An exposed strand edge, patches of hydrophobic side chains and scattered charges make an awkward chemical problem: a binder has to satisfy backbone hydrogen bonds and cover greasy surface without stranding polar groups away from water. That was the situation at this site on adenine phosphoribosyltransferase from the Candida/Lodderomyces clade.

Target sequence: MTDKVKEISELAKELKTHLKQFPNFPQEGILFEDFLPIFADPSLFNKLITAFKLHIGDKKIDYVIGLESRGFLFGPTLALALNAGFVPVRKPGKLPGPVYSVEFQKEYGSDKFELQQDVIPKGARVLIVDDILATGGSAYGAGELALKANAEIVEFLFVMELDFLKGRDKLHAPVFTLFGGQEEKFTN

Starting minibinder, 68 residues: GEVKVMLEDVTEENLRKVLERARRERAKRIIIYTFVNDEEARRALRKFRREAKKYGIEVRTVVLGFSQ

A model of the two together, with the target as the first chain:
């Protein structure tokens, strides 16, 4: 086992300890799980990017595709760290020019995403990123868009995964997540 | 038992479907995961908790990070 795998595991453990839970906020019966500390603290944010960069290693990445809007939190920073471009996937009507479009399924209902045409060259190697993998529907939609652009999806990257939803099972490429959810503490 | 569900949209219609599922599965607790935390969603959740209580079902909600 390499030192990089151990280093990634240690970074993930540290980052997870900084997630905060606020029971009964903003109202009774709601547990608010706050991810902001990881991004607001530049040392923690740097450790997040370092963990993903170590995981990717020497793989050639041309673009990082980030999903609106939480994939924009770290997608551009990761793209720069990998010497890659950043390309957003957005909700309908927000991207100029011709777009690829896809409908994807949610737990209840569906939604749509768009990707600009002629930005990602055919055969480009891409990462698809978001902060949390839940049902996998939005990530699946982004994967479909990347395939419409004739890109090669190298991997899906997420900070946290809600394992019980099994969202990774439908995705087009390997999935890496730094950590799973923490135990919910619904009382003070 | 319990029912754990992700709701990308917190609406009265989607909550009704969750309650129907919980009753069908004979669950005593519903845990809702969502990114949504606006006032309309919170109002729907308060109403939903009251309705579920009539069937003996406890409702808990986890809001995951940044609100819309």
């Amino acid at each position: 086992m390499t030192d990089k795998v151990k280093e990634i595991s240690e970074l993930a453990k540290e980052l997870k300890t900084h997630l905060k839970q606020f029971p009964n906020f903003p109202q009774e019966g709601i547990l608010f799980e706050d991810f902001l500390p990881i991004f607001a603290d530049p040392s923690l944010f740097n450790k997040l990017i370092t963990a993903f960069k170590l995981h990717i290693g020497d793989k050639k990445i041309d673009y990082v595709i980030g999903l609106e809007s939480r994939g924009f939190l770290f997608g551009p920073t990761l793209a720069l760290a990998l010497n890659a471009g950043f390309v957003p996937v957005r909700k309908p009507g927000k991207l100029p020019g011709p777009v690829y479009s896809v409908e994807f399924q949610k737990e209840y209902g569906s939604d749509k995403f768009e990707l600009q045409q002629d930005v990602i060259p055919k055969g480009a190697r891409v990462l698809i990123v978001d902060d949390i993998l839940a049902t996998g529907g939005s990530a699946y939609g982004a994967g479909e868009l990347a395939l419409k652009a004739n890109a090669e999806i190298v991997e899906f990257l997420f900070v946290m995964e809600l394992d019980f939803l099994k969202g990774r099972d439908k995705l087009h490429a390997p999935v890496f997540t730094l950590f799973g959810g923490q135990e919910e503490k619904f009382t003070n | 038992g319990e029912v754990k569900v992700m709701l990308e949209d917190v609406t009265e219609e989607n909550l009704r479907k969750v309650l129907e599922r919980a009753r069908r599965e004979r669950a005593k607790r519903i845990i809702i995961y969502t990114f949504v935390n606006d006032e309309e969603a919170r109002r729907a959740l308060r109403k939903f908790r009251r309705e579920a209580k009539k069937y003996g079902i406890e409702v808990r909600t986890v809001v995951l990070g940044f609100s819309q």

All structures here were computed, and every outcome came from comparing predicted interfaces rather than from measurement.

At the start, the binder's third strand paired with the target strand around Leu31 and Glu33. Its first strand and first helix met the target loop bearing Glu107 and Tyr108, and its second helix lay by target Gln27. Each design was built on the best one so far, which I call the parent sequence.

Mutating binder Lys17 to Glu and Gly65 to Met appeared detrimental to predicted binding. Glu17, in the first helix, still touched target Tyr108. Met65, in the third strand, kept the backbone hydrogen bond to target Glu33 and added contacts with Phe35, Phe39, Arg70, Leu73 and Asp131. More contact did not mean a better interface, though either crowding at 65 or the charge reversal at 17 could have been responsible.

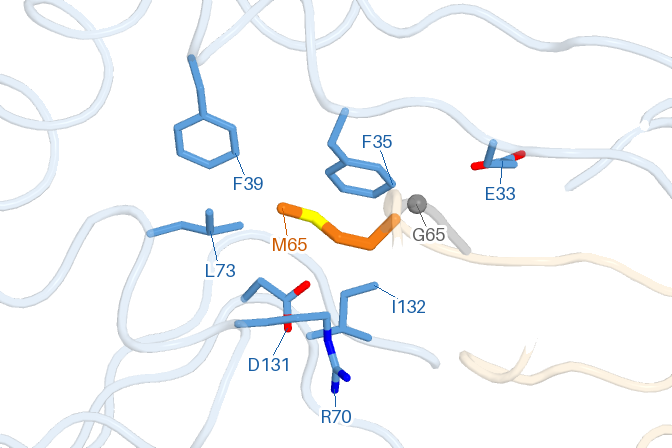
Gly65 to Met near target Glu33, Phe35 and Arg70, with the old side chain gray, the new one orange and target residues blue. These views use one predicted model apiece and draw its polar contacts as dashes; some don't hold up in repeat predictions, and the text doesn't count them.

The Ile31 to Leu, Arg49 to Trp variant performed worse than the parent sequence in the predictions. Leu31, in the second strand, firmed up a marginal contact with target Phe186. Trp49, in the second helix, lay against target Gly29 as well as Glu28. Removing a positive charge beside that glutamate may have outweighed both gains.

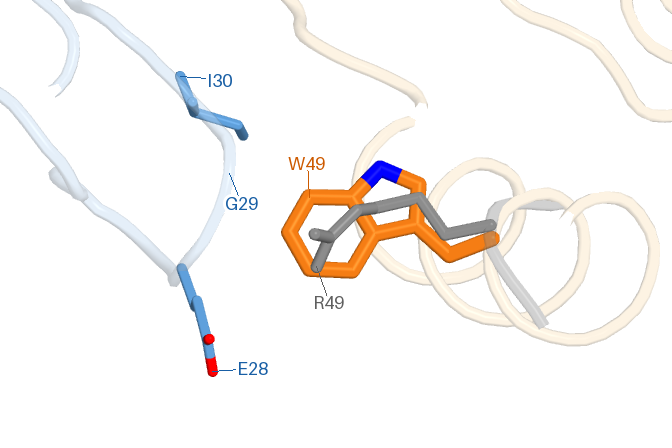
Arg49 to Trp beside target Glu28, Gly29 and Ile30.

The calculations indicated that Val63 to Ile with Leu64 to Phe favored complex formation. In the third strand, Ile63 retained valine's backbone pairing and its contacts with target Ile30 and Phe32. Phe64 kept leucine's partners, target Phe35 and Leu162, and also reached Glu33, Ile132 and Met160, while binder Gly65 gained a backbone hydrogen bond to target Phe35. The ring plausibly filled a largely hydrophobic hollow better, although neither mutation was tested alone. Both were carried forward.

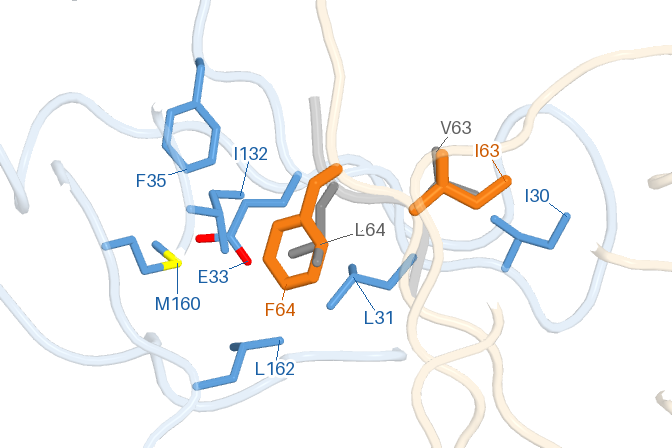
Leu64 to Phe and Val63 to Ile among target Ile30, Phe35, Ile132, Met160 and Leu162.

With its own Phe35 mutated to Lys, the binder was expected to bind more strongly. This loop residue still rested against target Arg70 and Ile132, but now formed salt bridges with Asp130 and Asp131. Lysine probably suited the spot because its hydrocarbon stem replaced the ring's contacts while its amine paired with the acids. Lys35 joined the parent sequence.

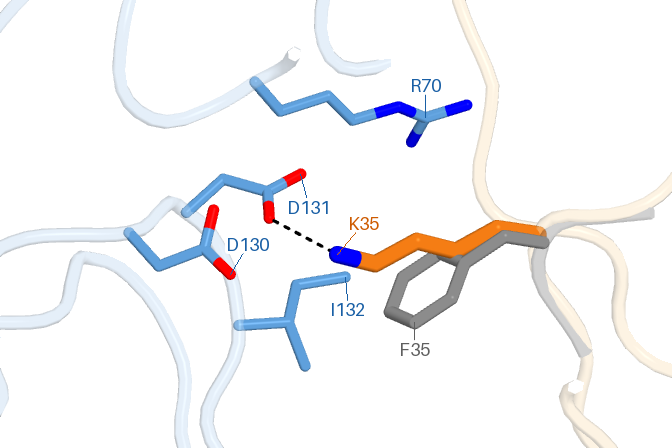
Binder Phe35 to Lys with target Arg70, Asp130, Asp131 and Ile132.

When Met6 to Phe and Ile31 to Leu were introduced, predicted binding held steady. Met6, in the first strand, had touched only target Ala134 in the parent sequence, whereas Phe6 also reached Thr135, Leu162 and Leu165. Leu31 made no lasting contact, and binder Val62 lost touch with target Glu184. Gains and losses may have cancelled, and the pair was not kept.

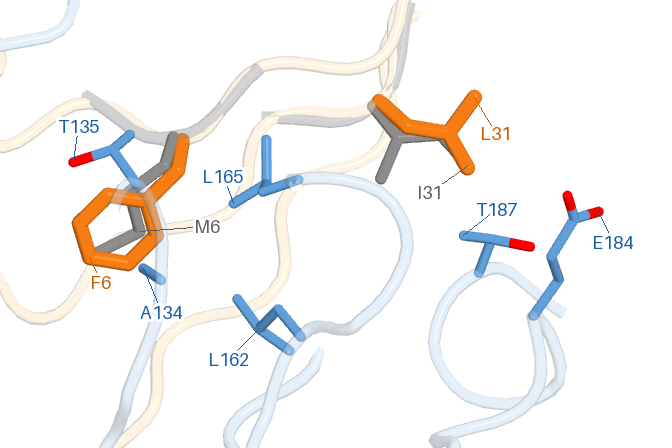
Met6 to Phe and Ile31 to Leu with target Ala134, Thr135, Leu165 and Glu184.

The modelled interaction of the Lys4 to Arg, Met6 to Phe and Ser67 to Gly variant gained strength over the parent sequence. Arg4 lay against target Phe164 as lysine had, and Phe6 again spread across Ala134, Thr135, Leu162 and Leu165. Loop residue Gly67 gave up serine's side-chain hydrogen bond to target Asp34 but kept the backbone one. Since Phe6 had also appeared in a neutral design, its wider reach was not clearly the cause. All three mutations were carried forward.

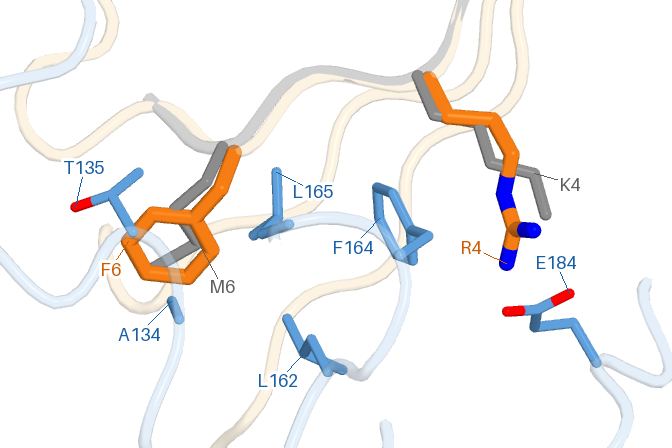
Met6 to Phe and Lys4 to Arg near target Ala134, Leu162, Phe164 and Leu165.

Arg60 to Ala with Gly65 to Pro appeared severely detrimental to predicted binding. Ala60 still touched target Phe186. Pro65 contacted target Asp34, Phe35 and Leu36, but glycine's backbone hydrogen bonds to Glu33 and Phe35 were gone. Proline has no amide hydrogen and restricts the backbone, so disrupted strand pairing was the likely cause.

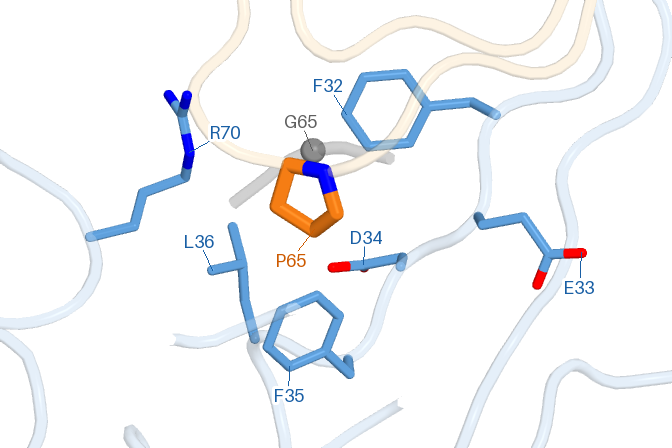
Gly65 to Pro against target Glu33, Asp34, Phe35 and Leu36.

The variant with Leu7 to Met, Glu8 to Asp and Val62 to Ile was computed to perform worse than the parent sequence. Ile62 kept valine's partners, while Met7 held target Tyr108 but lost Glu107. Asp8 lost glutamate's hydrogen bonds to target Thr135 and the Glu107 backbone, suggesting that the shorter acid could not reach them from its loop.

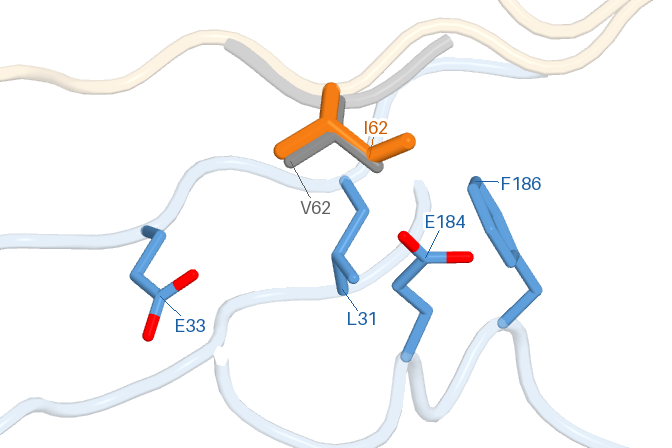
Val62 to Ile beside target Leu31, Glu184 and Phe186.

The calculations indicated that Leu7 to Tyr disfavored complex formation. Tyrosine touched target Glu107 and Tyr108 just as leucine had, but binder Glu8 again lost its hydrogen bonds, and binder Val18 parted from Tyr108. The bulkier ring seemed to disturb how its neighbors fitted this target loop.

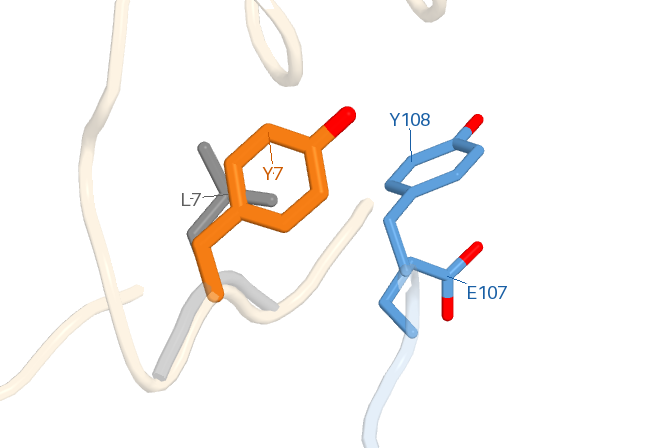
Leu7 to Tyr next to target Glu107 and Tyr108.

With Thr61 mutated to Leu and Phe66 to Tyr, the binder was expected to bind less strongly. Leu61 preserved the strand pairing and the contact with target Ile30. Loop residue Tyr66 stayed among target Phe35, Leu36, Phe39 and Leu73, reached Arg70 and hydrogen bonded to Asp131. That bond may not have repaid the cost of burying a hydroxyl, though binder Arg49 also lost its salt bridge to target Glu28, and Leu61 could have contributed.

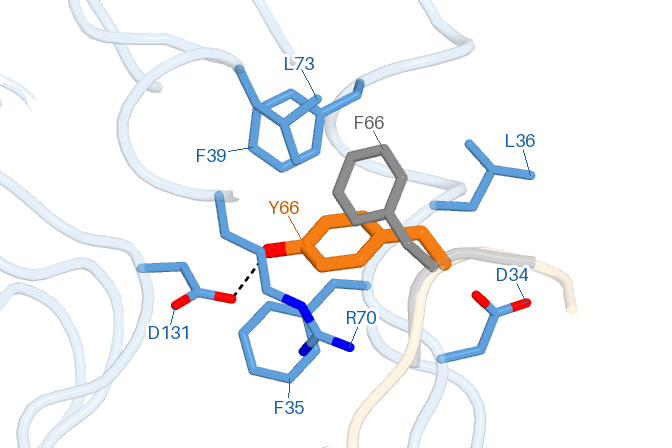
Phe66 to Tyr among target Phe35, Phe39, Arg70, Leu73 and Asp131.

When Gly65 to Gln was introduced, predicted binding declined. The backbone bonds to target Glu33 and Phe35 survived, and the new side chain met Phe32. However, binder Ile63 lost that same ring, and Gly67 lost its bond to target Asp34. A side chain here apparently came at its neighbors' expense.

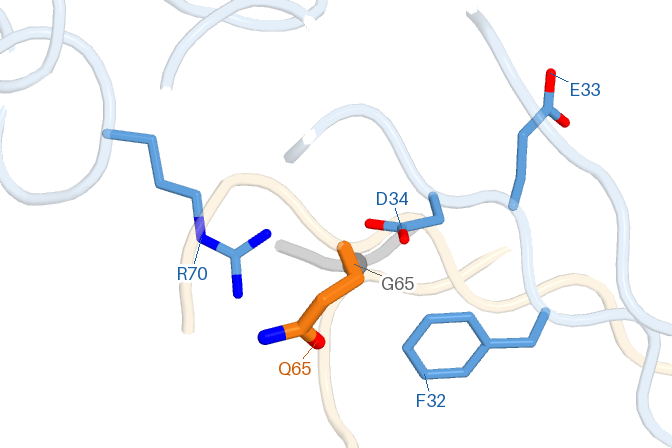
Gly65 to Gln near target Phe32, Glu33 and Asp34.

The modelled interaction of the Val59 to Ser, Phe64 to Trp variant lost a great deal of strength against the parent sequence. Position 59 only grazed target Gly29 either way, and Trp64 kept all of phenylalanine's partners while adding a hydrogen bond to target Glu33. The contacts did not explain the drop. An oversized indole, or a strand weakened by serine, were both possible.

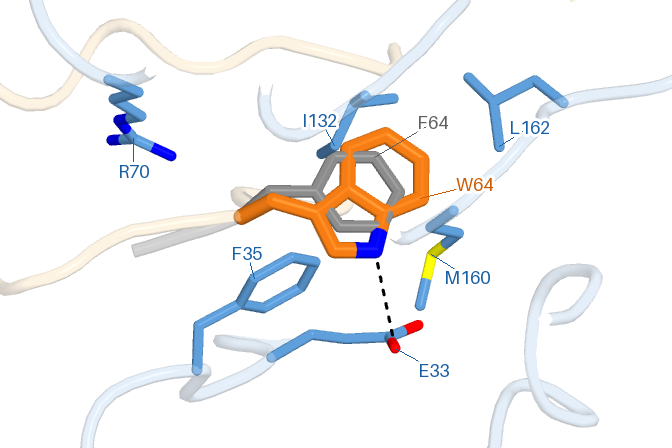
Phe64 to Trp with target Glu33, Phe35, Ile132 and Met160.

Arg60 to Val with Phe66 to Ser appeared detrimental to computed binding. Val60 stayed against target Phe186. Ser66 hydrogen bonded to target Arg70 but abandoned Phe35, Leu36, Phe39 and Leu73, and a small polar group was probably poor compensation for a ring covering that hydrophobic cluster.

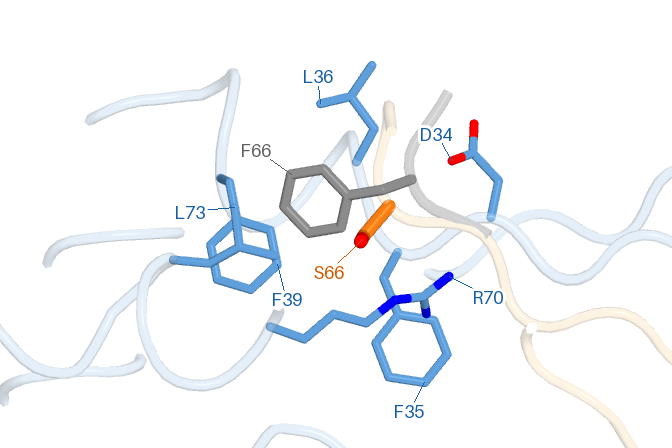
Phe66 to Ser near target Phe35, Leu36, Phe39, Arg70 and Leu73.

The Asp9 to Phe variant performed worse than the parent sequence in the predictions. This loop position traded a salt bridge with target Lys106 for contacts with Ser110 and Asp111. Binder Glu8 took over the bridge, but Val5, Leu7 and Glu8 all lost contacts with target Glu107, suggesting that aspartate had helped keep the segment aligned.

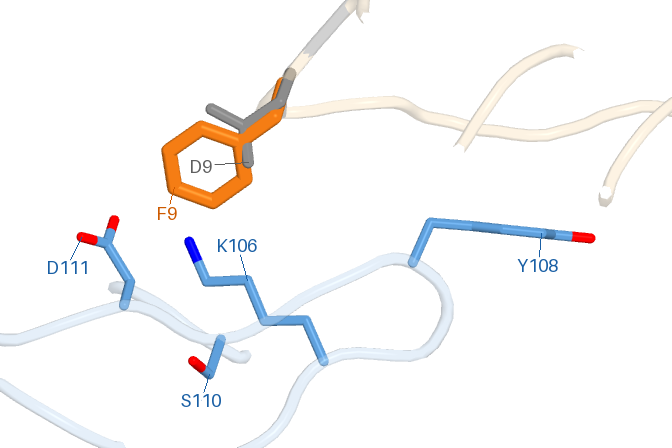
Asp9 to Phe beside target Lys106, Ser110 and Asp111.

The calculations indicated that Arg42 to Trp with Arg50 to Glu was neutral toward complex formation. In the second helix, Trp42 lost side-chain contact with target Gln27 but kept its backbone bond to that residue and its contact with Pro26. Position 50 had no stable target partner before or after. Neither arginine seemed essential, and the parent sequence stayed unchanged.

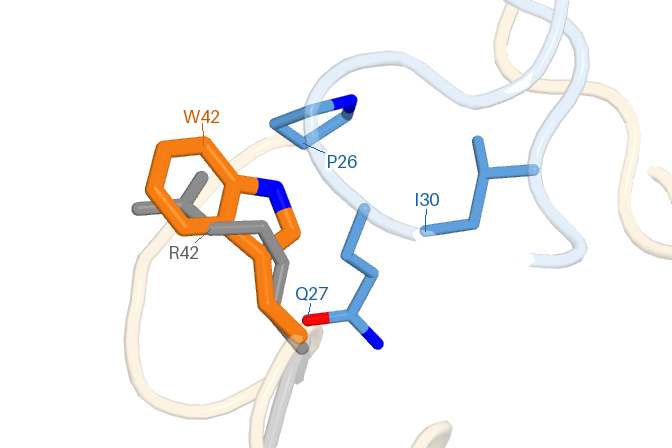
Arg42 to Trp by target Pro26, Gln27 and Ile30.

With Arg46 mutated to Met and Gly65 to Leu, the binder was expected to bind far less strongly. Met46 lost arginine's hydrogen bond to target Gln27 and scarcely reached it. Leu65 behaved much like glutamine, keeping the strand pairing and meeting target Phe32 while binder Gly67 lost its bond to Asp34. Crowding at the strand and a looser helix contact may have added up.

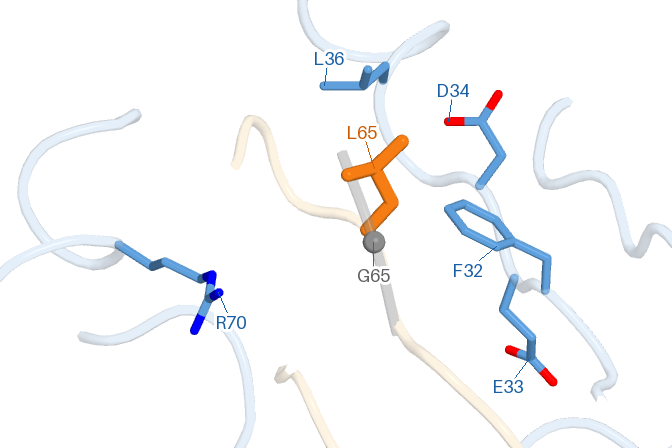
Gly65 to Leu near target Phe32, Glu33 and Asp34.

When binder Lys35 to Phe and Phe66 to Ser were introduced, predicted binding declined. The reversion at 35 removed the salt bridges to target Asp130 and Asp131. Ser66 touched target Phe35 and Phe39 but no longer Leu36 or Leu73. Both losses agreed with earlier designs, though their shares could not be separated.

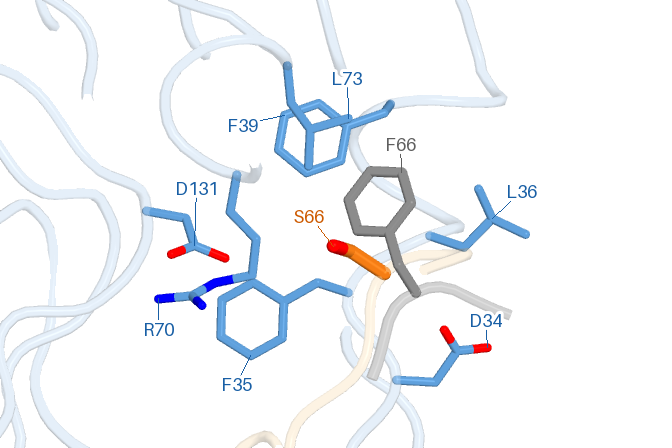
Phe66 to Ser with target Phe35, Leu36, Phe39 and Leu73.

The best design overall carried Lys4 to Arg, Met6 to Phe, Phe35 to Lys, Val63 to Ile, Leu64 to Phe and Ser67 to Gly. It ranked far above the start, and its interface was predicted with confidence.

Final sequence: GEVRVFLEDVTEENLRKVLERARRERAKRIIIYTKVNDEEARRALRKFRREAKKYGIEVRTVIFGFGQ

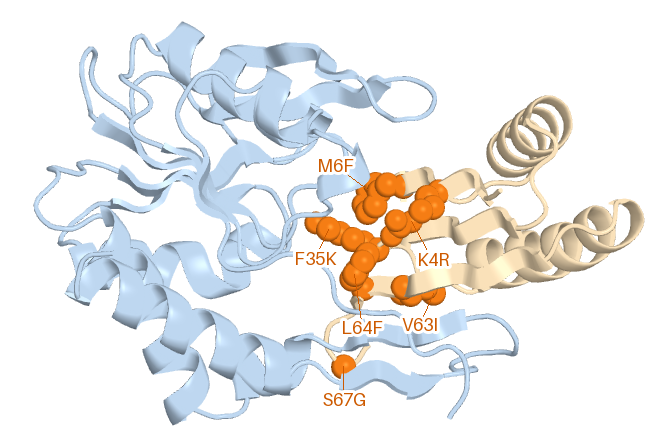
The final complex, with the target pale blue, the binder pale orange and side chains that differ from the start as orange spheres.

For this target, the predictions favored a binder strand at positions 61 to 65 paired with the target backbone from Gly29 to Phe35. Along it and just beyond, they favored Ile63 against target Ile30 and Phe32, Phe64 toward Ile132, Met160 and Leu162, and Phe66 on the cluster around Phe39 and Leu73. Position 65 was best left as glycine: every design replacing it fared worse, although only glutamine was tested alone.

The clearest single gain was binder Lys35, facing target Asp130 and Asp131. At the target loop from Lys106 to Tyr108, the predictions preferred leucine at binder position 7, the reach of glutamate at 8 and an acid at 9. Arg4, Phe6 and Gly67 were supported only as a group. The changes to avoid, several seen only in combination, were proline or bulk at 65, tryptophan at 64 with serine at 59, hydroxyl-bearing residues at 66, and aromatic rings at 7 or 9.